# Designing a minibinder for tRNA pseudouridine synthase B

The target is tRNA pseudouridine synthase B from Opitutus terrae, possibly a single domain of it.

Target sequence: MIQPRKELDGVLLVDKPTAHTSHDVVARLRRKLNMKRIGHAGTLDPMATGLMILLIGKATTISQYLTSLDKEYEGTIELGKVTDSQDADGEVLSTLPVPPFTEAEIRAAMAGFMGDQYQTPPMYSAIKVDGVPLYKTARKGGEVEREPRFIRVSSFELTRFALPQFDFRLRCTKGTYVRTIAHDLGQRLGCGAHLAALRRTATDKFKLADALTLDAIEALPLPEIEKRLIPVYQAAPSIVG

Starting binder, 63 residues: MSAYDRLPPRAKAILAFFLEYRERQREVIRRHREEGSDESLAAALRRLRESHGRRFYQRFFDQ

A model of the two together, with the target as the first chain:
């Protein structure tokens, strides 16, 4: 007879593999832990990799707090191609020649995205208009007017220059769509762009270096996973005290 | 001498052009909210983005 697994509580840092939705990660953890009460503190798009914060048991109660924290990313922007989703998962809408920008010119364009600004959310998102998530409308080929949302970019640095691509490191507030930064940068440069790769490297104090891959987690016995859980009072001290 | 003044001339001009966009974006938002408009704020900002992209191409890459 199957014995119920010990219920666990805490925050687990996971390095999400590509081609997985955030729900796919949760489903694999539910199976591994034999628990239903598992959530996350902020989605990553299927193409993206890197830090996902999983909320086990009672930790699901601090989801909103953790979701609100600042994020850090590394990624790749590809100039010259515009996609409907603003990333590499979407269909190409246009292809334009990429001017021979120098590294200094790309750095200058990136500096123009620093600080406080407004961003119109992409149609491929979970934001609701009239009770319908935008991504459902986009899948039907529709579009709706969307209110711009405030974001703050505290760093946006070039890390590799190889046109038509370049790599970056980005630090930003909640609600920032990195896909939309890539799209808007390409529009301002006149040649178009999309986000070709994305990896979340941090959420506030939580660092990707402290995360485990799904494969590594699945290979661990439950007591070792329990040791890796961050207690709720540590993960959200301002809420719990 | 500022770090801006030491940039190559085209890079300096690109940064200045993008910073101008930021000022225009703030102005469009302020005016739309204070004066009202027949169009949505999102539509006004879309027009700004498209115009700015055309001006950028014309200034830096069109003969």
């Amino acid at each position: 007879m199957i014995q119920p697994r010990k219920e666990l509580d805490g925050v687990l840092l996971v390095d999400k593999p590509t081609a997985h939705t955030s729900h796919d990660v949760v489903a694999r953890l539910r199976r591994k832990l034999n628990m239903k009460r598992i959530g996350h503190a902020g989605t990553l798009d299927p193409m993206a990799t890197g830090l996902m914060i999983l909320l086990i048991g009672k930790a699901t109660t601090i989801s909103q707090y953790l979701t609100s924290l600042d994020k850090e990313y590394e990624g790749t922007i590809e100039l010259g191609k515009v996609t409907d989703s603003q990333d590499a998962d979407g269909e190409v809408l246009s292809t334009l020649p990429v001017p021979p920008f120098t590294e200094a010119e790309i750095r200058a364009a990136m500096a123009g995205f620093m600080g406080d600004q407004y961003q119109t959310p992409p149609m491929y998102s979970a934001i609701k208009v009239d009770g319908v998530p935008l991504y459902k409308t986009a899948r039907k080929g529709g579009e709706v007017e969307r209110e711009p949302r405030f974001i703050r970019v505290s760093s946006f640095e070039l890390t590799r220059f190889a046109l038509p691509q370049f790599d970056f490191r980005l630090r930003c507030t909640k609600g920032t769509y990195v896909r939309t930064i890539a799209h808007d940068l390409g529009q301002r440069l006149g040649c178009g762009a999309h986000l070709a790769a994305l990896r979340r490297t941090a959420t506030d104090k939580f660092k990707l270096a402290d995360a485990l891959t799904l494969d590594a987690i699945e290979a661990l016995p439950l007591p070792e996973i329990e040791k890796r859980l961050i207690p709720v009072y540590q993960a959200a001290p301002s809420i719990v005290g | 001498m500022s770090a801006y003044d030491r940039l190559p001339p085209r890079a300096k001009a690109i940064l200045a052009f993008f910073l101008e966009y930021r000022e225009r974006q703030r102005e469009v938002i302020r005016r739309h909210r204070e004066e009202g408009s027949d169009e949505s704020l999102a539509a006004a900002l879309r027009r700004l983005r498209e115009s700015h992209g055309r001006r950028f191409y014309q200034r830096f890459f069109d003969q």

The target's site centres on two helices bearing Glu105, Ala109, Asp184, Arg188 and Leu189. Pro99 and Phe101 form a hydrophobic patch nearby, while Tyr118, Glu145 and Pro148 extend the surface along a strand and a loop. The binder lays two helices across this site. All structures and binding outcomes here come from computation, not measurement.

## Round 1

With I29V/S51A, is predicted binding tightened or loosened?

Result: Slightly tightened, by the look of it, and both changes carry forward.

In the binder's first helix, Val29 keeps isoleucine's contact with target Tyr118 using a smaller side chain. Position 51, in the second helix, has no steady target contact either way. Alanine may stabilize that helix better than serine, but neither change is tested alone.

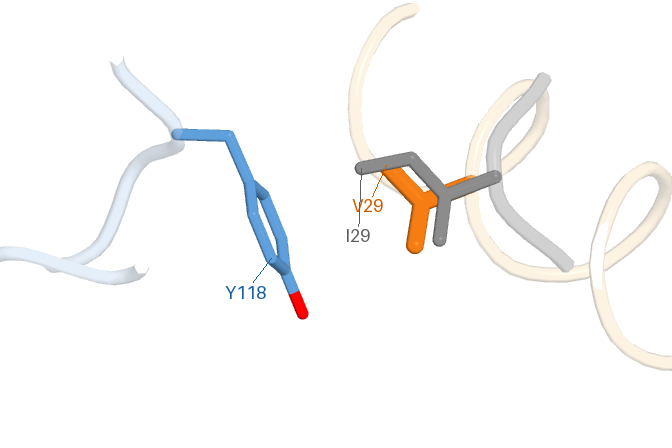
I29V beside target Tyr118, with the old side chain gray, the new one orange and target residues blue. Dashes in these pictures mark polar contacts in a single prediction; the text goes by what most predictions agree on, which may be fewer bonds.

## Round 2

Is the I14M/V29I/F61Y variant a stronger binder than the running best?

Result: No, it is predicted to be about equivalent, and is set aside.

Binder Tyr61 retains phenylalanine's contacts with target Pro99 and Phe101 and adds hydrogen bonds to the backbone of Leu189 and Cys191. In the first helix, Met14 trades target Ala108 and Ala109 for Phe101, while Ile29 still meets Tyr118. The pose shifts, and gains may offset losses.

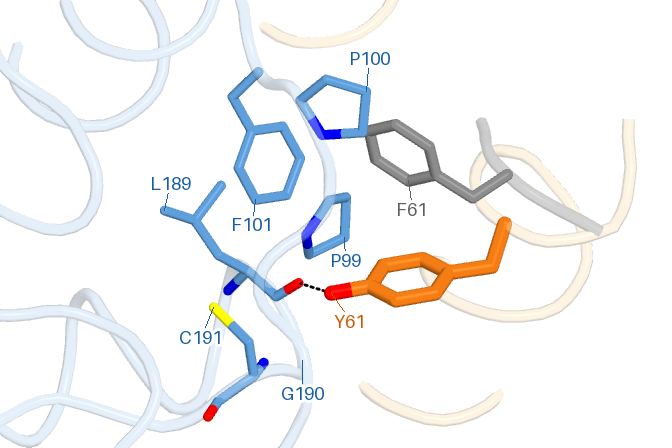
F61Y with target Pro99, Phe101 and Leu189 through Cys191.

## Round 3

How would you rate P8S/F56L: helps, hurts, or neutral?

Result: It hurts predicted binding badly, so the running best stands.

The binder's loop residue Pro8 rests against target Ala104, whereas serine only grazes Glu105. In the second helix, Leu56 keeps target Leu189 but loses phenylalanine's reach to Phe101. Thinner hydrophobic contact is a plausible cause, though the blame cannot be divided.

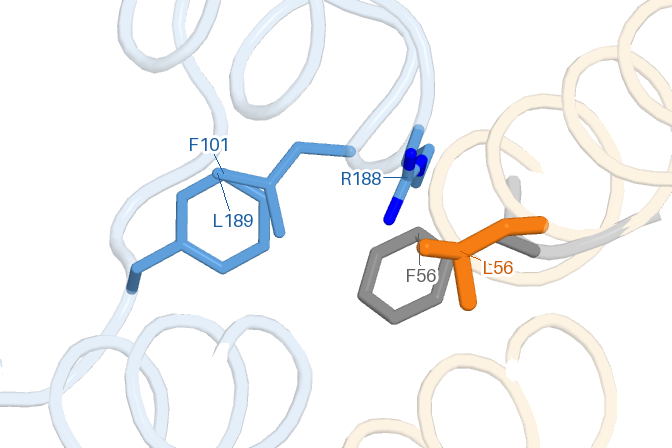
F56L with target Phe101, Arg188 and Leu189.

## Round 4

Given R49Y, would the binder hold the target more firmly?

Result: No, far less firmly in the prediction, and the change is dropped.

From the binder's second helix, Arg49 forms a salt bridge with target Asp184 and lies against Gln187 and Arg188. Tyrosine cannot supply that positive charge, which probably matters. The variant cannot be placed reliably on the target, so its contacts are unknown.

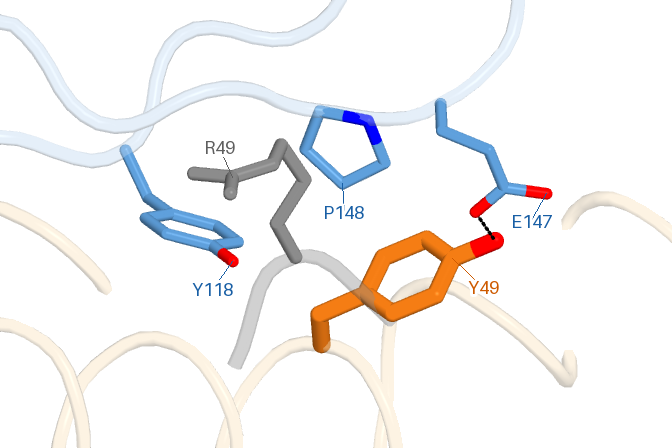
R49Y, with the old binder laid onto the new pose, and target Tyr118, Glu147 and Pro148.

## Round 5

Would the E50T variant bind more weakly than the running best, or more strongly?

Result: Probably neither; predicted binding is roughly equal, and Glu50 stays.

This second-helix glutamate only brushes target Gln187, and threonine makes no lasting contact. There seems to be little to lose.

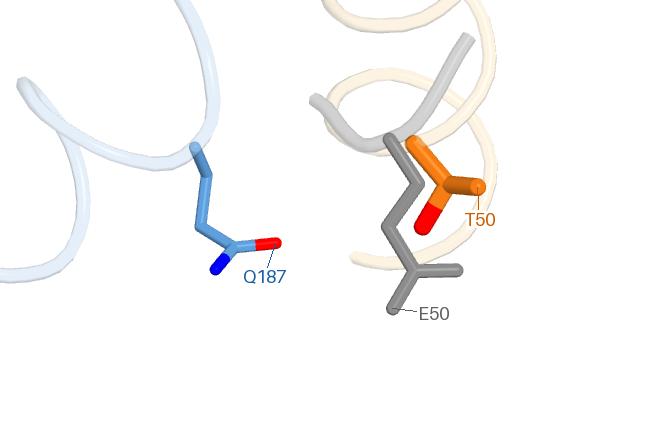
E50T beside target Gln187.

## Round 6

How does E50D/F56L/R59Y change binding?

Result: It boosts predicted binding, and this becomes the running best.

Binder Asp50, shorter than glutamate, turns a glancing contact with target Gln187 into a hydrogen bond. Leu56 again keeps target Leu189 and loses Phe101, while position 59 has no steady partner before or after. Elsewhere, binder Arg46 gains a salt bridge to target Glu145, and binder Tyr57 a hydrogen bond to the backbone of Pro97. These polar contacts may explain the gain, but no single change can claim it.

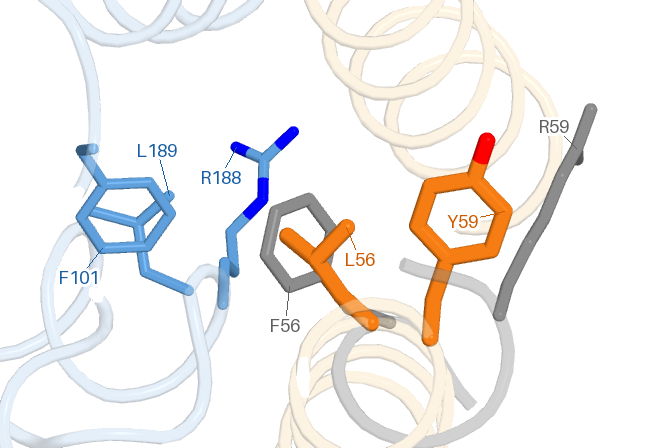
F56L and R59Y with target Phe101, Arg188 and Leu189.

## Round 7

Does L56F/F61Y tighten or loosen the modelled binding?

Result: It appears to loosen it, so neither change is kept.

Binder Phe56 touches target Arg188 as well as Leu189. Tyr61, near the end of the same helix, keeps target Pro99 and adds a hydrogen bond to the backbone of Leu189. However, binder Phe18 loses its contact with target Leu185 and its backbone hydrogen bond to Arg188, which may outweigh the additions.

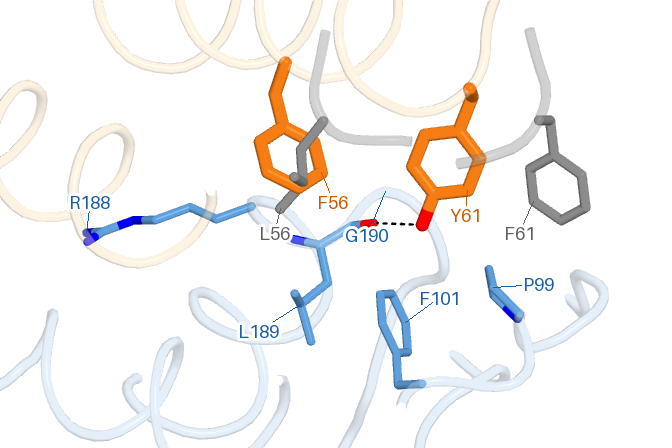
L56F/F61Y with target Pro99, Phe101, Arg188 and Leu189.

## Round 8

Does F61Y alone make a stronger binder than the running best?

Result: No, it is predicted to be far weaker, and Phe61 stays.

Where phenylalanine simply rests on target Pro99, tyrosine also hydrogen-bonds to the backbone of Pro97, Gly190 and Cys191. Yet binder Phe18 suffers the same losses as in round 7. Accommodating the hydroxyl may disturb the central fit, at a cost that depends on other residues, given the even outcome in round 2.

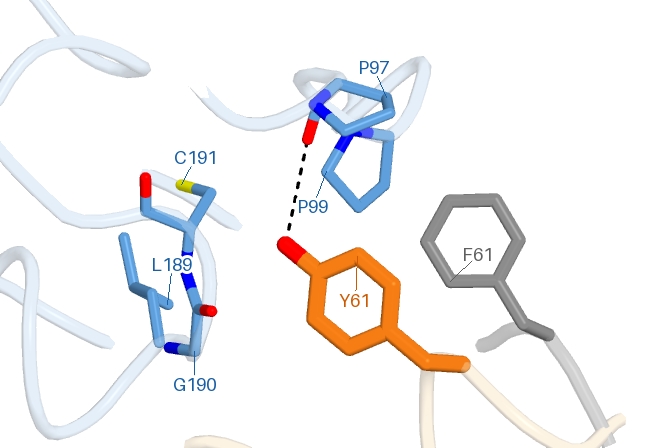
F61Y with target Pro97, Pro99, Gly190 and Cys191.

## Round 9

Is P8S helpful, harmful, or neutral?

Result: Neutral for predicted binding, and the running best is unchanged.

In this design, binder Pro8 has no steady target contact, and serine just skims target Glu105. Both changes from round 3 have now been tolerated in other settings, suggesting that their earlier cost depends on the combination or the surrounding sequence.

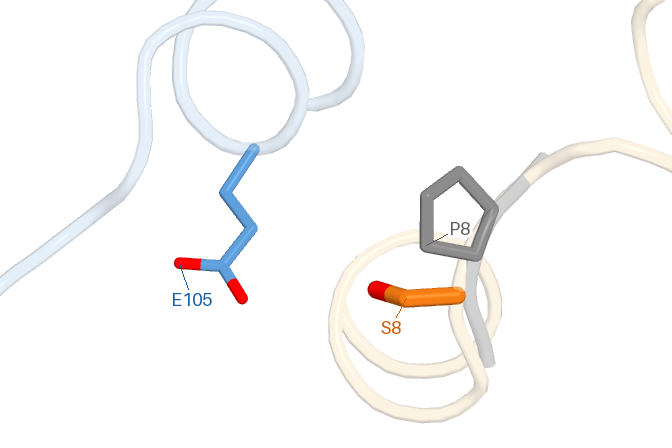
P8S beside target Glu105.

## Round 10

With A42N/R49Y/Y57L, would the binder grip more firmly?

Result: No, the computed grip is far weaker, and all three are discarded.

Early in the second helix, Asn42 keeps alanine's contact with target Pro148 and adds hydrogen bonds to Thr120 and the backbone of Arg146. Binder Leu57 loses tyrosine's bond to target Pro97, though its backbone bonds to that of Leu189. Binder Tyr49 gives up the salt bridge to target Asp184. Round 4 makes that the leading suspect, without clearing the other changes.

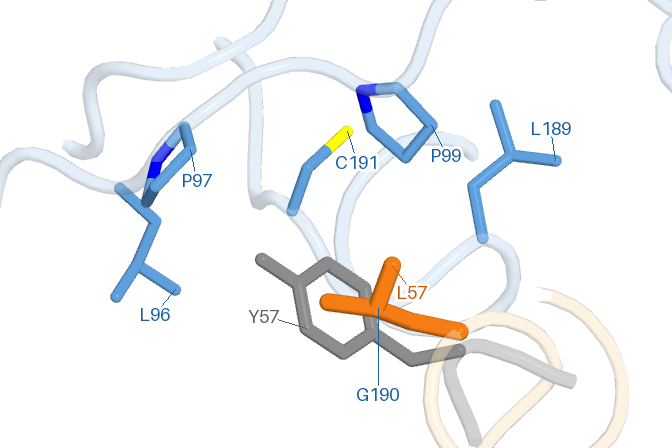
Y57L with target Pro97, Pro99 and Leu189 through Cys191.

## Round 11

Would D50S/G53V bind more weakly or more strongly than the running best?

Result: More weakly, the prediction suggests, so the pair is left behind.

Binder Ser50 loses aspartate's hydrogen bond to target Gln187. A helical turn along, Val53 presses on target Arg188 and Gly190, which glycine hardly reaches, and binder Phe18 again loses its backbone bond to Arg188. The missing aspartate, the added bulk or both could be responsible.

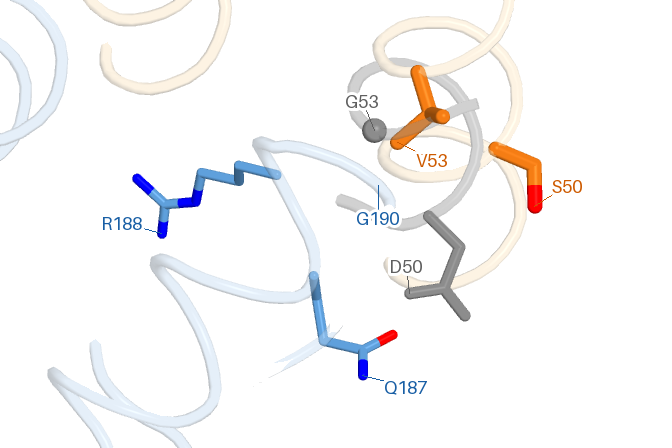
D50S/G53V with target Gln187, Arg188 and Gly190.

## Round 12

Briefly, what does R22N do to binding?

Result: It slightly boosts predicted binding and joins the running best.

In the binder's first helix, Arg22 lies against target Met114 and hydrogen-bonds to its backbone. Asn22 bonds instead to target Arg188 and the backbone of Gly112. A short, neutral amide may suit the neighbourhood of Arg188 better than another positive charge.

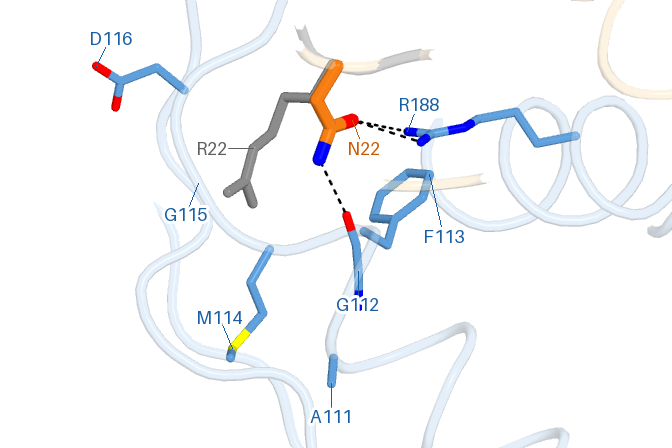
R22N with target Gly112, Met114 and Arg188.

## Round 13

With L45W/L56V, is expected binding tightened or loosened?

Result: Loosened, it seems, and both leucines stay.

In the second helix, Trp45 spreads beyond leucine's partner, target Pro148, onto Tyr118, Gln119 and Thr120, while Val56 still meets target Leu189. Meanwhile, binder Ala42 loses target Pro148, and binder Arg49 fits less closely against Asp184. Tryptophan may crowd its neighbours, or valine may suit the helix poorly; this round cannot separate the two.

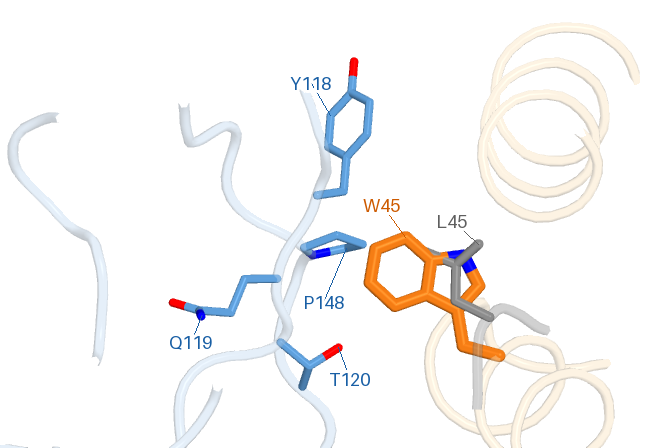
L45W with target Tyr118, Gln119, Thr120 and Pro148.

## Round 14

Is the A11R variant a stronger binder than the running best?

Result: No, it is modelled as far weaker, and Ala11 stays.

This first-helix alanine nestles against target Ala104 and Glu105. Arginine gains a salt bridge to Glu105 and a hydrogen bond to the backbone of target Pro100, but leaves Ala104, and binder Ile14 loses target Phe101 and Ala109. A small side chain probably lets the helices sit closely together.

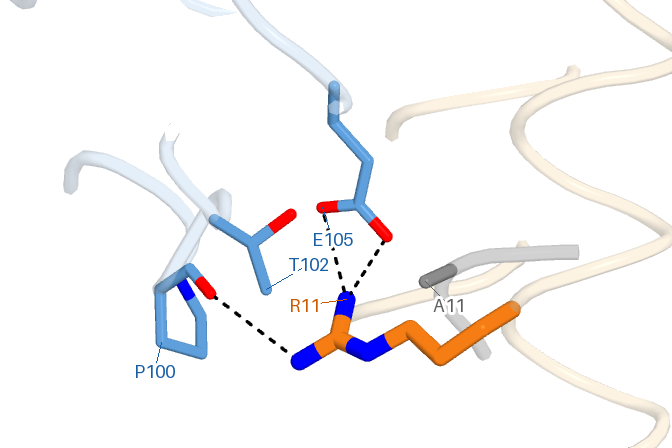
A11R, with the old binder laid onto the new pose, and target Pro100, Thr102 and Glu105.

## What the predictions favor

The best design is that of round 12, carrying R22N/I29V/E50D/S51A/F56L/R59Y. It is predicted to bind far better than the start, with a confidently modelled interface.

Final sequence: MSAYDRLPPRAKAILAFFLEYNERQREVVRRHREEGSDESLAAALRRLRDAHGRRLYQYFFDQ

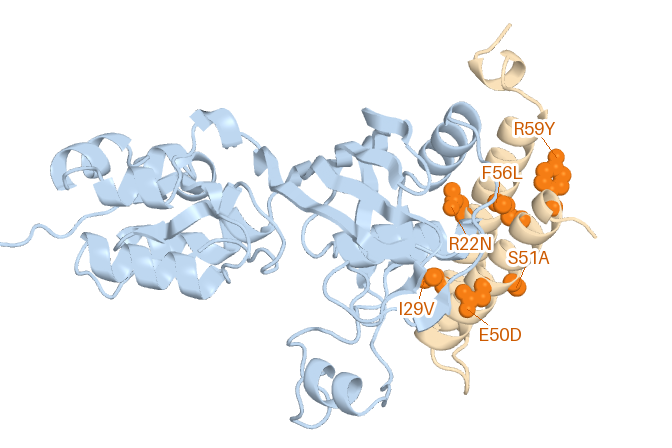
The final complex, with the target pale blue, the binder pale orange and side chains that differ from the start as orange spheres.

The predictions favor a snug hydrophobic centre on the binder's first helix: small Ala11 against target Ala104, aliphatic Ile14 against Phe101 and Ala109, and aromatic Phe18 among Phe113, Leu185 and Leu189. On one flank, binder Leu56 meets target Leu189, and the rings of Tyr57, Phe60 and Phe61 gather around target Pro99. On the other, binder Val29 and Leu45 cover target Tyr118 and Pro148. Phe18 and Phe60 are never varied, so their importance is inferred from contacts.

Among the binder's polar residues, the predictions favor positive Arg49 opposite target Asp184 and, slightly, neutral Asn22 beside target Arg188. Asp50 bonds to target Gln187, although its benefit is never isolated.

They disfavor arginine at binder position 11, tyrosine at 49 and, in the later designs, tyrosine at 61. Extra bulk at 45 or 53 is suspect, though tested only alongside other changes. New contacts often fail to improve predicted binding when established ones are lost in exchange.